Engineer: The target is the glutathione S-transferase GstA from Enterobacteriaceae: MASRIASCWPPTGSIARYKTLEWMNYIATELHKGFTPLFRPDTPEEYKPTVRALLEKKLQYVNESLKDDQWICGPRFTIADAYLFTVLRWARAVKLNMEGLSHIDAYMQRMAERPAVAAALEAEGLK

The starting design is an 80-residue minibinder: SEEEEFREFIKEVIKMLKQVFDEEESEELTEAVEEILKAVSSGSPFGGDPKSAVVIMLHILLGKIIDDIEEEKKKKKKKR

Computed backbone of the complex, before any changes:
């Protein structure tokens, strides 16, 4: 029997699992950690434009990675998409320059248009 | 500690979810949640609110699963 969870968390040893782990690591270390200076109260204000520029460059990479895929790891939604969507909402909240990132825009719309996902965001007090 | 309190919170969430999922799915969900916790911890070792980030990620994950279940129900109705 196919598990309802296995579609989002592929089996150990599969190519899909390795790709999911690669993206989880990228999202954690390049995006999530990259936002930290914008959220810490002790970050010098003169450093923040550099942090923003670095994040915007990494978002361009994410945008290109979504060019031919519905989800970040390919045709299938995985836990990497839950993480990526969360981090991308931070990018909007801190008002990074996201002009021209059409694949990210479409991706965020695909996620937010799903009824149960939209309801989950509302329950957490998110737009 | 805050880390211990957070892990107890996650255990309670998983316990509630086990009432909806079968044993195999519950084990897979636990493994996925642990990978999420590992990634979030490596992404925000000193800042942010890791509890809030994980809660949002779990909501998004559960929302996607619910959507897929509803789509599956619609496909079965079409076969009638």
């Amino acid at each position: 029997m196919a598990s309802r969870i296995a579609s989002c968390w592929p089996p150990t040893g599969s190519i899909a699992r390795y790709k999911t782990l690669e993206w989880m690591n990228y999202i954690a270390t390049e995006l999530h950690k990259g936002f930290t200076p914008l959220f810490r109260p002790d970050t010098p204000e003169e450093y923040k434009p550099t942090v923003r520029a670095l994040l915007e460059k990494k978002l361009q990479y994410v945008n290109e990675s979504l060019k031919d895929d519905q989800w970040i790891c390919g045709p299938r939604f995985t836990i990497a998409d839950a993480y990526l969507f969360t981090v991308l909402r931070w990018a909007r909240a801190v008002k990074l320059n996201m002009e021209g990132l059409s694949h990210i825009d479409a991706y965020m719309q695909r996620m937010a248009e799903r009824p149960a996902v939209a309801a989950a965001l509302e329950a957490e007090g998110l737009k | 500690s805050e880390e211990e309190e957070f892990r107890e919170f996650i255990k309670e969430v998983i316990k509630m979810l086990k009432q909806v999922f079968d044993e195999e799915e519950s084990e897979e969900l636990t493994e996925a949640v642990e990978e999420i916790l590992k990634a979030v911890s490596s992404g925000s070792p000193f800042g942010g609110d890791p509890k809030s980030a994980v809660v949002i990620m779990l909501h998004i994950l559960l929302g996607k699963i619910i959507d897929d279940i509803e789509e599956e129900k619609k496909k079965k109705k079409k076969k009638r």

How does it sit?

Analyst: Mainly on its second and third helices. Helix 2 runs past the target's R4, I5, W9, I79 and Y83. Helix 3 lays nonpolar side chains against the target's A82, F85 and T86, and acidic ones against its R114. All structures and binding outcomes here are computed, not measured.

Engineer: The first mutant has E25I and E35I. Binder E25 forms a salt bridge with target R4, and E35 rests on target W9, L21 and I79. What happens?

Analyst: Predicted affinity decreases, and the mutant has no reliable placement. Losing the salt bridge could matter, as could putting β-branched residues in a helix, but the two replacements can't be separated.

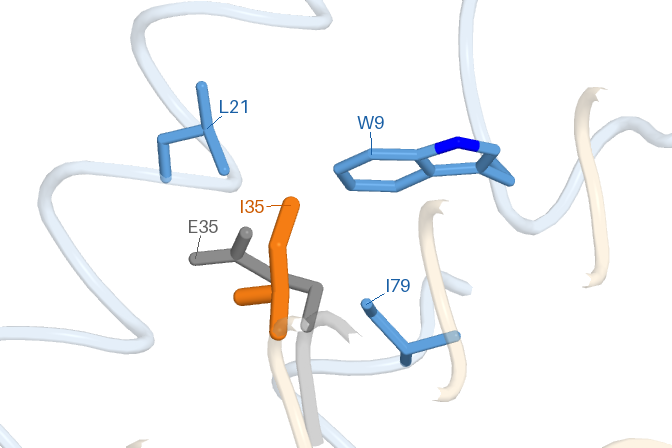
E35I beside target W9, L21 and I79, with the old side chain gray, the new one orange and target residues blue. Each close-up shows one of several predicted models, with close polar atoms joined by dashes; a bond that most other predictions lack is treated as absent in the text.

Engineer: What about E25L with D68P? The old residues pair with target R4 and R114, respectively.

Analyst: The pair is predicted to weaken binding, again leaving the pose uncertain. Two salt bridges are given up, and proline may disrupt helix 3. The starting design remains the incumbent, the best so far.

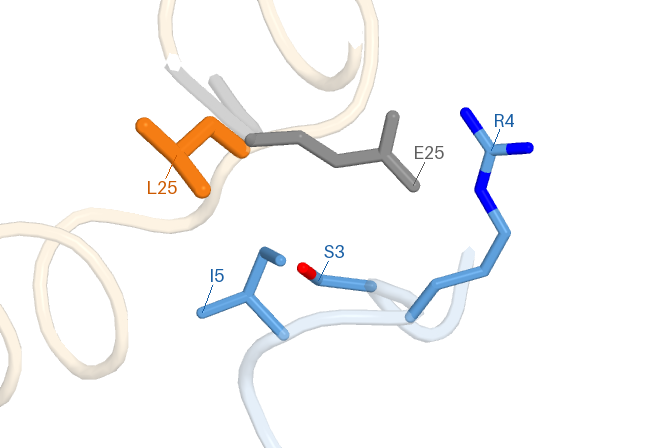
E25L, overlaid on the earlier pose, with target S3, R4 and I5.

Engineer: And S44N with I56L? Loop residue S44 touches target H32, while I56 meets target T86 and L126.

Analyst: The modelled interface improves, making this the incumbent. N44 stays against H32, and L56 adds target A120 and L121 to its partners. Leucine's shape may fit this patch better, though asparagine could also contribute.

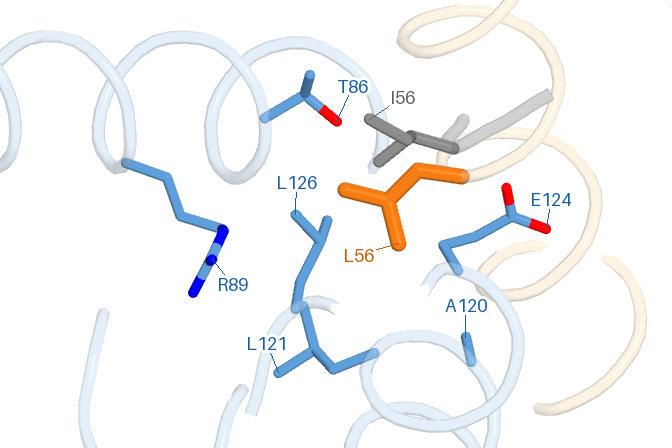
I56L among target T86, R89, A120, L121, E124 and L126.

Engineer: Now D49S and M57T. Loop residue D49 has no consistent partner, and M57 lies on target A82 and Y83.

Analyst: Predicted affinity increases, and both carry forward. S49 still has no regular partner, while T57 keeps both contacts and hydrogen-bonds to target T86. A compact side chain may suit that spot, although binder L56 loses target A120 and L121, and neither replacement is isolated.

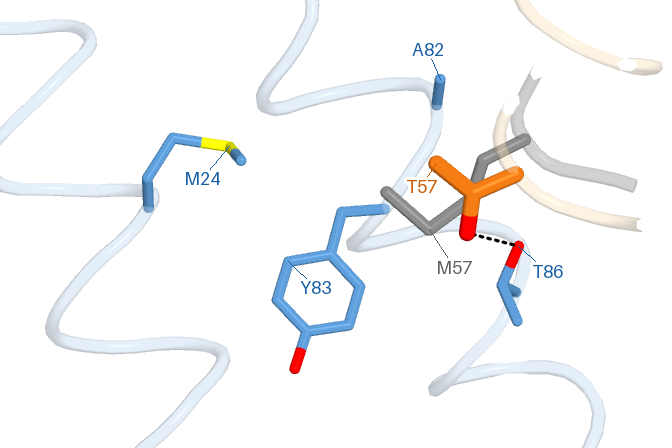
M57T with target M24, A82, Y83 and T86.

Engineer: Binder I36 sits against target I79. How does I36F fare?

Analyst: It is predicted to be damaging. The ring also reaches target M24 and Y83, but binder E35 loses I79 and binder A39 loses Y83. The extra bulk seems to displace its neighbours.

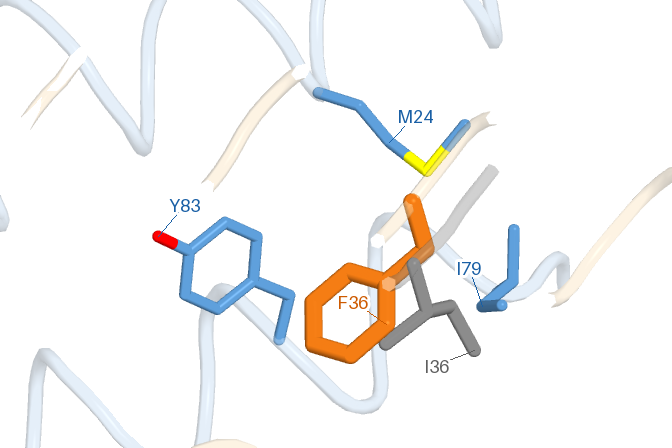
I36F with target M24, I79 and Y83.

Engineer: What does E31M do? The glutamate hydrogen-bonds to target W9 and forms a salt bridge with target R17.

Analyst: Predicted affinity decreases sharply, with no dependable pose. Methionine can't reproduce either polar interaction, so this single replacement suggests that the carboxylate helps anchor helix 2.

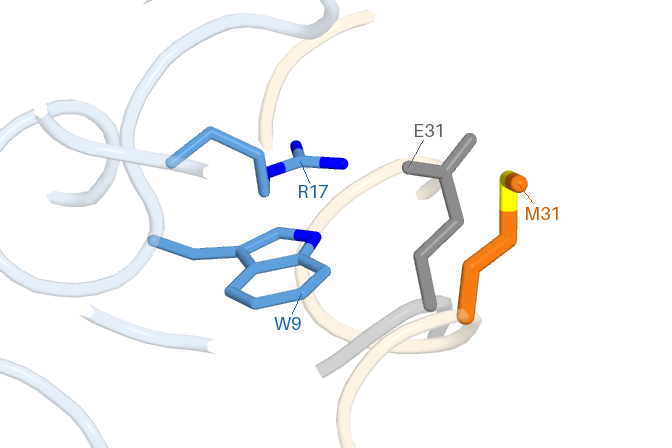
E31M, overlaid on the earlier pose, with target W9 and R17.

Engineer: Take N44I with I69V. In the incumbent, N44 touches target H32 and hydrogen-bonds to target T36, while I69 leans on target R4.

Analyst: The modelled interface deteriorates. I44 only grazes H32 and cannot make the side-chain hydrogen bond, and the shorter V69 has no lasting contact. Either loss could be responsible.

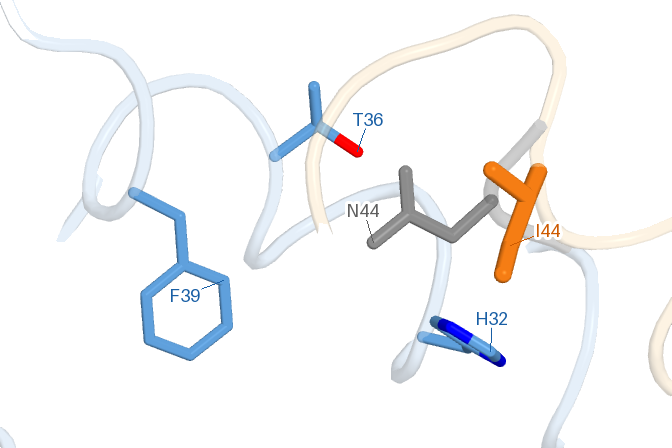
N44I near target H32, T36 and F39.

Engineer: Suppose E28A comes with L61I. E28 hydrogen-bonds to target S3 and touches I5, and L61 contacts target C8, F77 and I79.

Analyst: Together they are predicted to weaken binding. A28 keeps only I5. I61 holds I79 and gains target A82, but loses C8 and F77, and binder E31 loses its hydrogen bond to target W9. Branching closer to the backbone may fit poorly at 61, though alanine could share the blame.

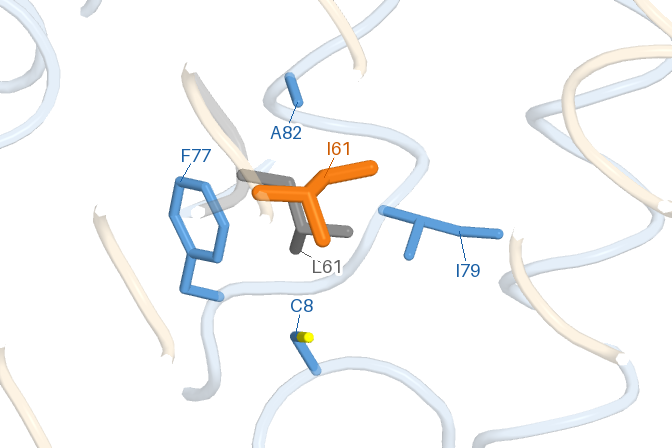
L61I with target C8, F77, I79 and A82.

Engineer: Binder L29 rests on target I5. What follows from L29S?

Analyst: A large decrease in predicted affinity, and the binder can't be placed with confidence. Small, polar serine probably removes nonpolar packing that supports the interface, the binder's own fold, or both.

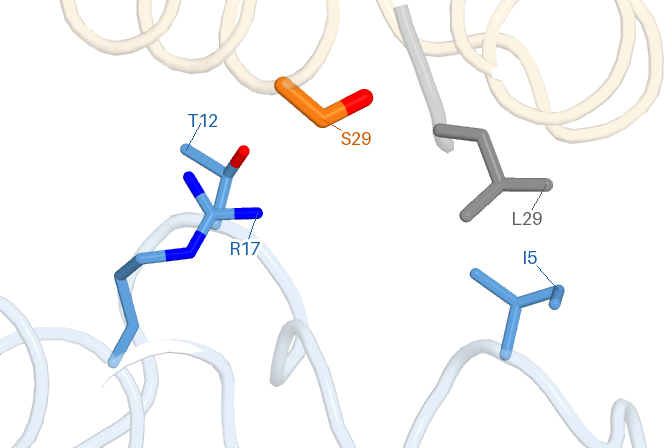
L29S, overlaid on the earlier pose, with target I5, T12 and R17.

Engineer: E28K reverses the charge of the residue contacting target S3 and I5. With what result?

Analyst: It is predicted to be advantageous and joins the incumbent. K28 and binder L29 now lie against target A6, while binder E25 loses its salt bridge to target R4. The contacts don't clearly explain the gain, but neither that bridge nor E28's hydrogen bond appears essential.

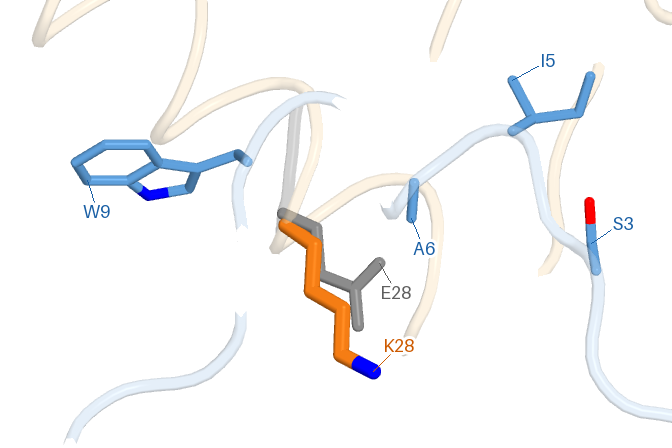
E28K with target S3, I5, A6 and W9.

Engineer: With L29 now on target A6, what about L29M?

Analyst: It is predicted to be tolerated, with no clear gain, so leucine stays. M29 touches target A6 and C8, while binder K28 loses A6. Set beside serine, this suggests the position needs nonpolar bulk more than an exact shape.

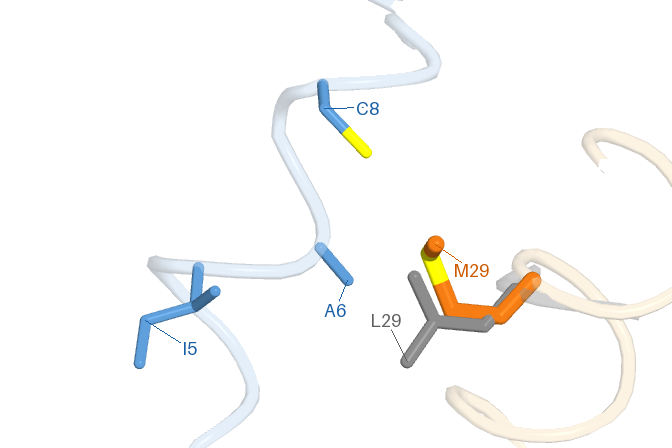
L29M with target I5, A6 and C8.

Engineer: Consider V40A and V55L. V40 sits on target Y83, and V55 just brushes target E124.

Analyst: The modelled interface deteriorates markedly. A40 makes only glancing contact with target H32 and Y83, and L55 still hardly reaches E124. Lost packing on the tyrosine is a plausible cause, though leucine's part is unknown.

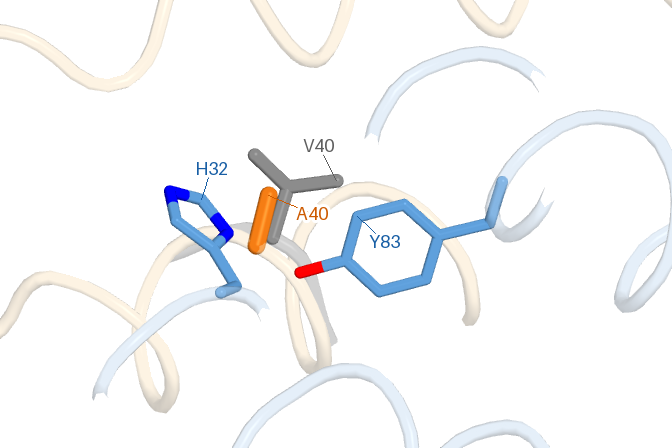
V40A with target H32 and Y83.

Engineer: How about G63Y with E72D? G63 skims target A116 and V117, and E72 scarcely meets target R4.

Analyst: They are predicted to weaken binding greatly. Y63 lies on target A116, A119 and A120, and D72 forms a salt bridge with R4, yet binder I60 loses target M111. Tyrosine may wedge apart helices that glycine lets approach closely, but the pairing leaves that unproven.

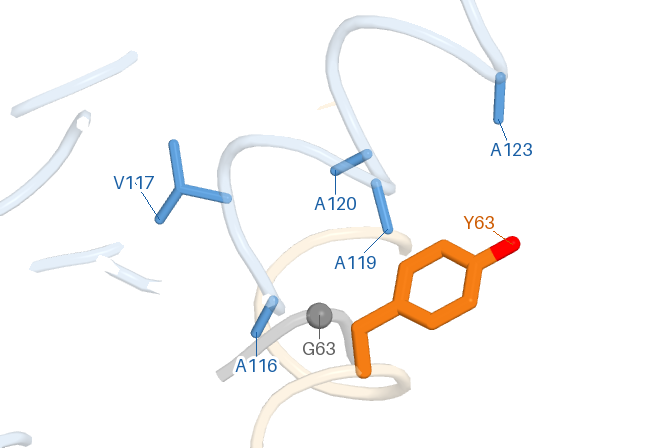
G63Y with target A116, V117, A119, A120 and A123.

Engineer: And V40M with S42D? V40 contacts target Y83, while S42 lightly touches target A28 and K33.

Analyst: Predicted affinity decreases. M40 keeps Y83, and D42 remains marginal, forming no salt bridge with K33. Binder L29 loses target A6, but the local contacts offer little explanation.

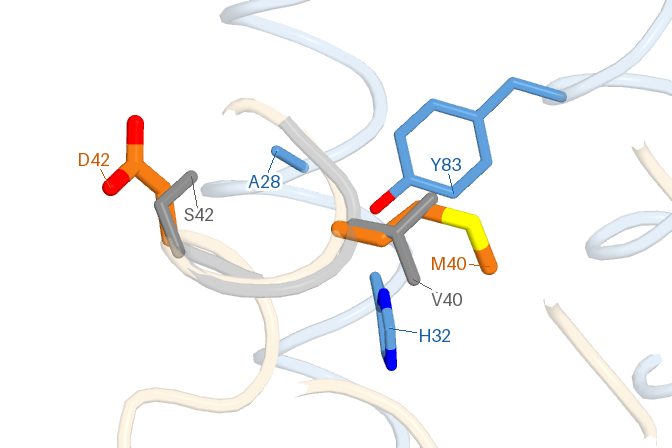
V40M and S42D with target A28, H32 and Y83.

Engineer: What if E25I accompanies A39M? By now E25 only grazes target S3 and A6, while A39 sits against target M24 and Y83.

Analyst: That is predicted to be severely damaging, and no trustworthy pose emerges. Methionine may overfill the space alanine occupies. However, all the mutants with a nonpolar residue at 25 lack a reliable pose, and each has a second replacement, so the cause stays open.

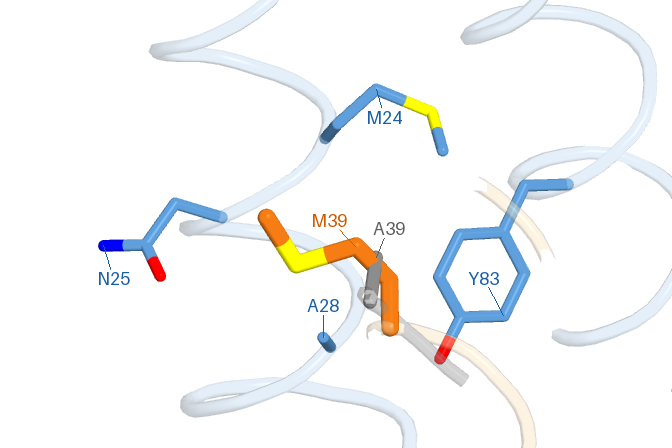
A39M with target M24, N25, A28 and Y83.

Engineer: V55 has only its faint contact with target E124. What does V55K bring?

Analyst: It is predicted to strengthen binding and is kept. K55 has no persistent target partner, so contacts don't account for this. Longer-range attraction to E124, or lysine's greater preference for helices, might.

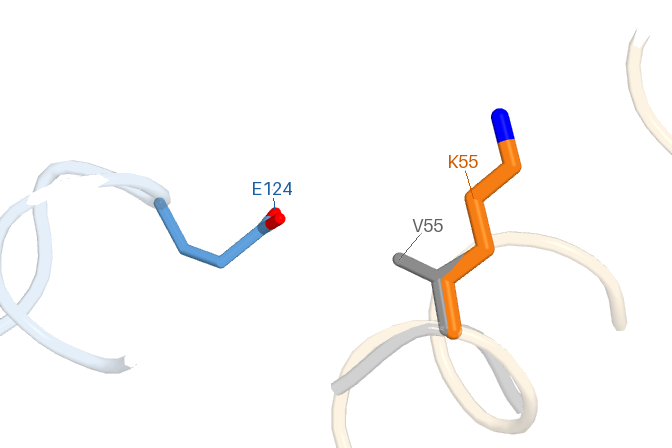
V55K near target E124.

Engineer: Then T57V with H59R. T57 touches target A82 and Y83 and hydrogen-bonds to T86, while H59 hydrogen-bonds to target E124.

Analyst: The modelled interface improves, and both carry forward. V57 packs against all three of threonine's partners, so that hydrogen bond looks dispensable. R59 forms a salt bridge with E124, plausibly because arginine is longer and more reliably charged than histidine. The credit can't be divided.

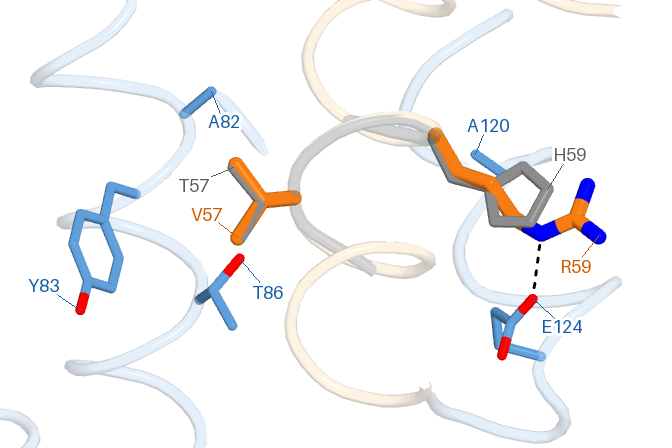
T57V and H59R with target A82, Y83, T86, A120 and E124.

Engineer: Which design is best overall?

Analyst: That last mutant, which differs from the start by E28K, S44N, D49S, V55K, I56L, M57V and H59R. Its modelled interface is confident and greatly improved. Its sequence is: SEEEEFREFIKEVIKMLKQVFDEEESEKLTEAVEEILKAVSSGNPFGGSPKSAVKLVLRILLGKIIDDIEEEKKKKKKKR

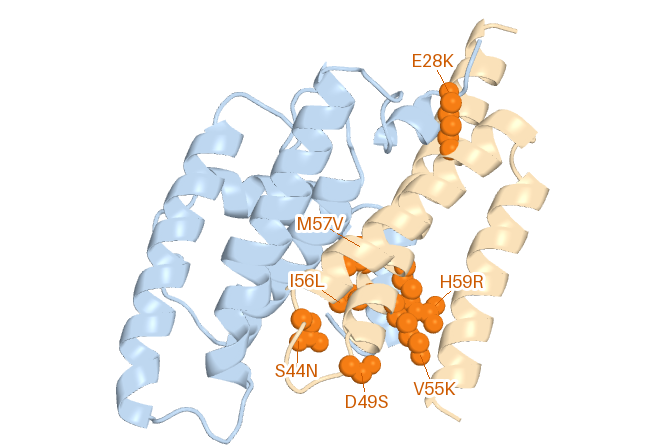
The final complex, with the target pale blue, the binder pale orange and side chains differing from the start as orange spheres.

Engineer: What does this target want from a binder?

Analyst: The predictions favor a closely fitted nonpolar core. On helix 2, that means leucine or methionine at 29 near target A6, I36 against target I79, and A39 and V40 against target M24 and Y83. On helix 3, binder L56, V57, I60 and L61 cover the target's F77, I79, A82, Y83, F85 and T86.

Around that core, they favor glutamate at 31 for target W9 and R17, arginine at 59 for target E124, and lysines at 28 and 55, although the lysines' benefit is unexplained.

The clearest things to avoid are methionine at 31, serine at 29 and an aromatic ring at 36. Paired replacements also caution against bulk at 39 or 63, resizing 40, nonpolar residues at 25 and proline in helix 3. Added contacts alone don't ensure higher predicted affinity, especially when neighbouring residues lose theirs.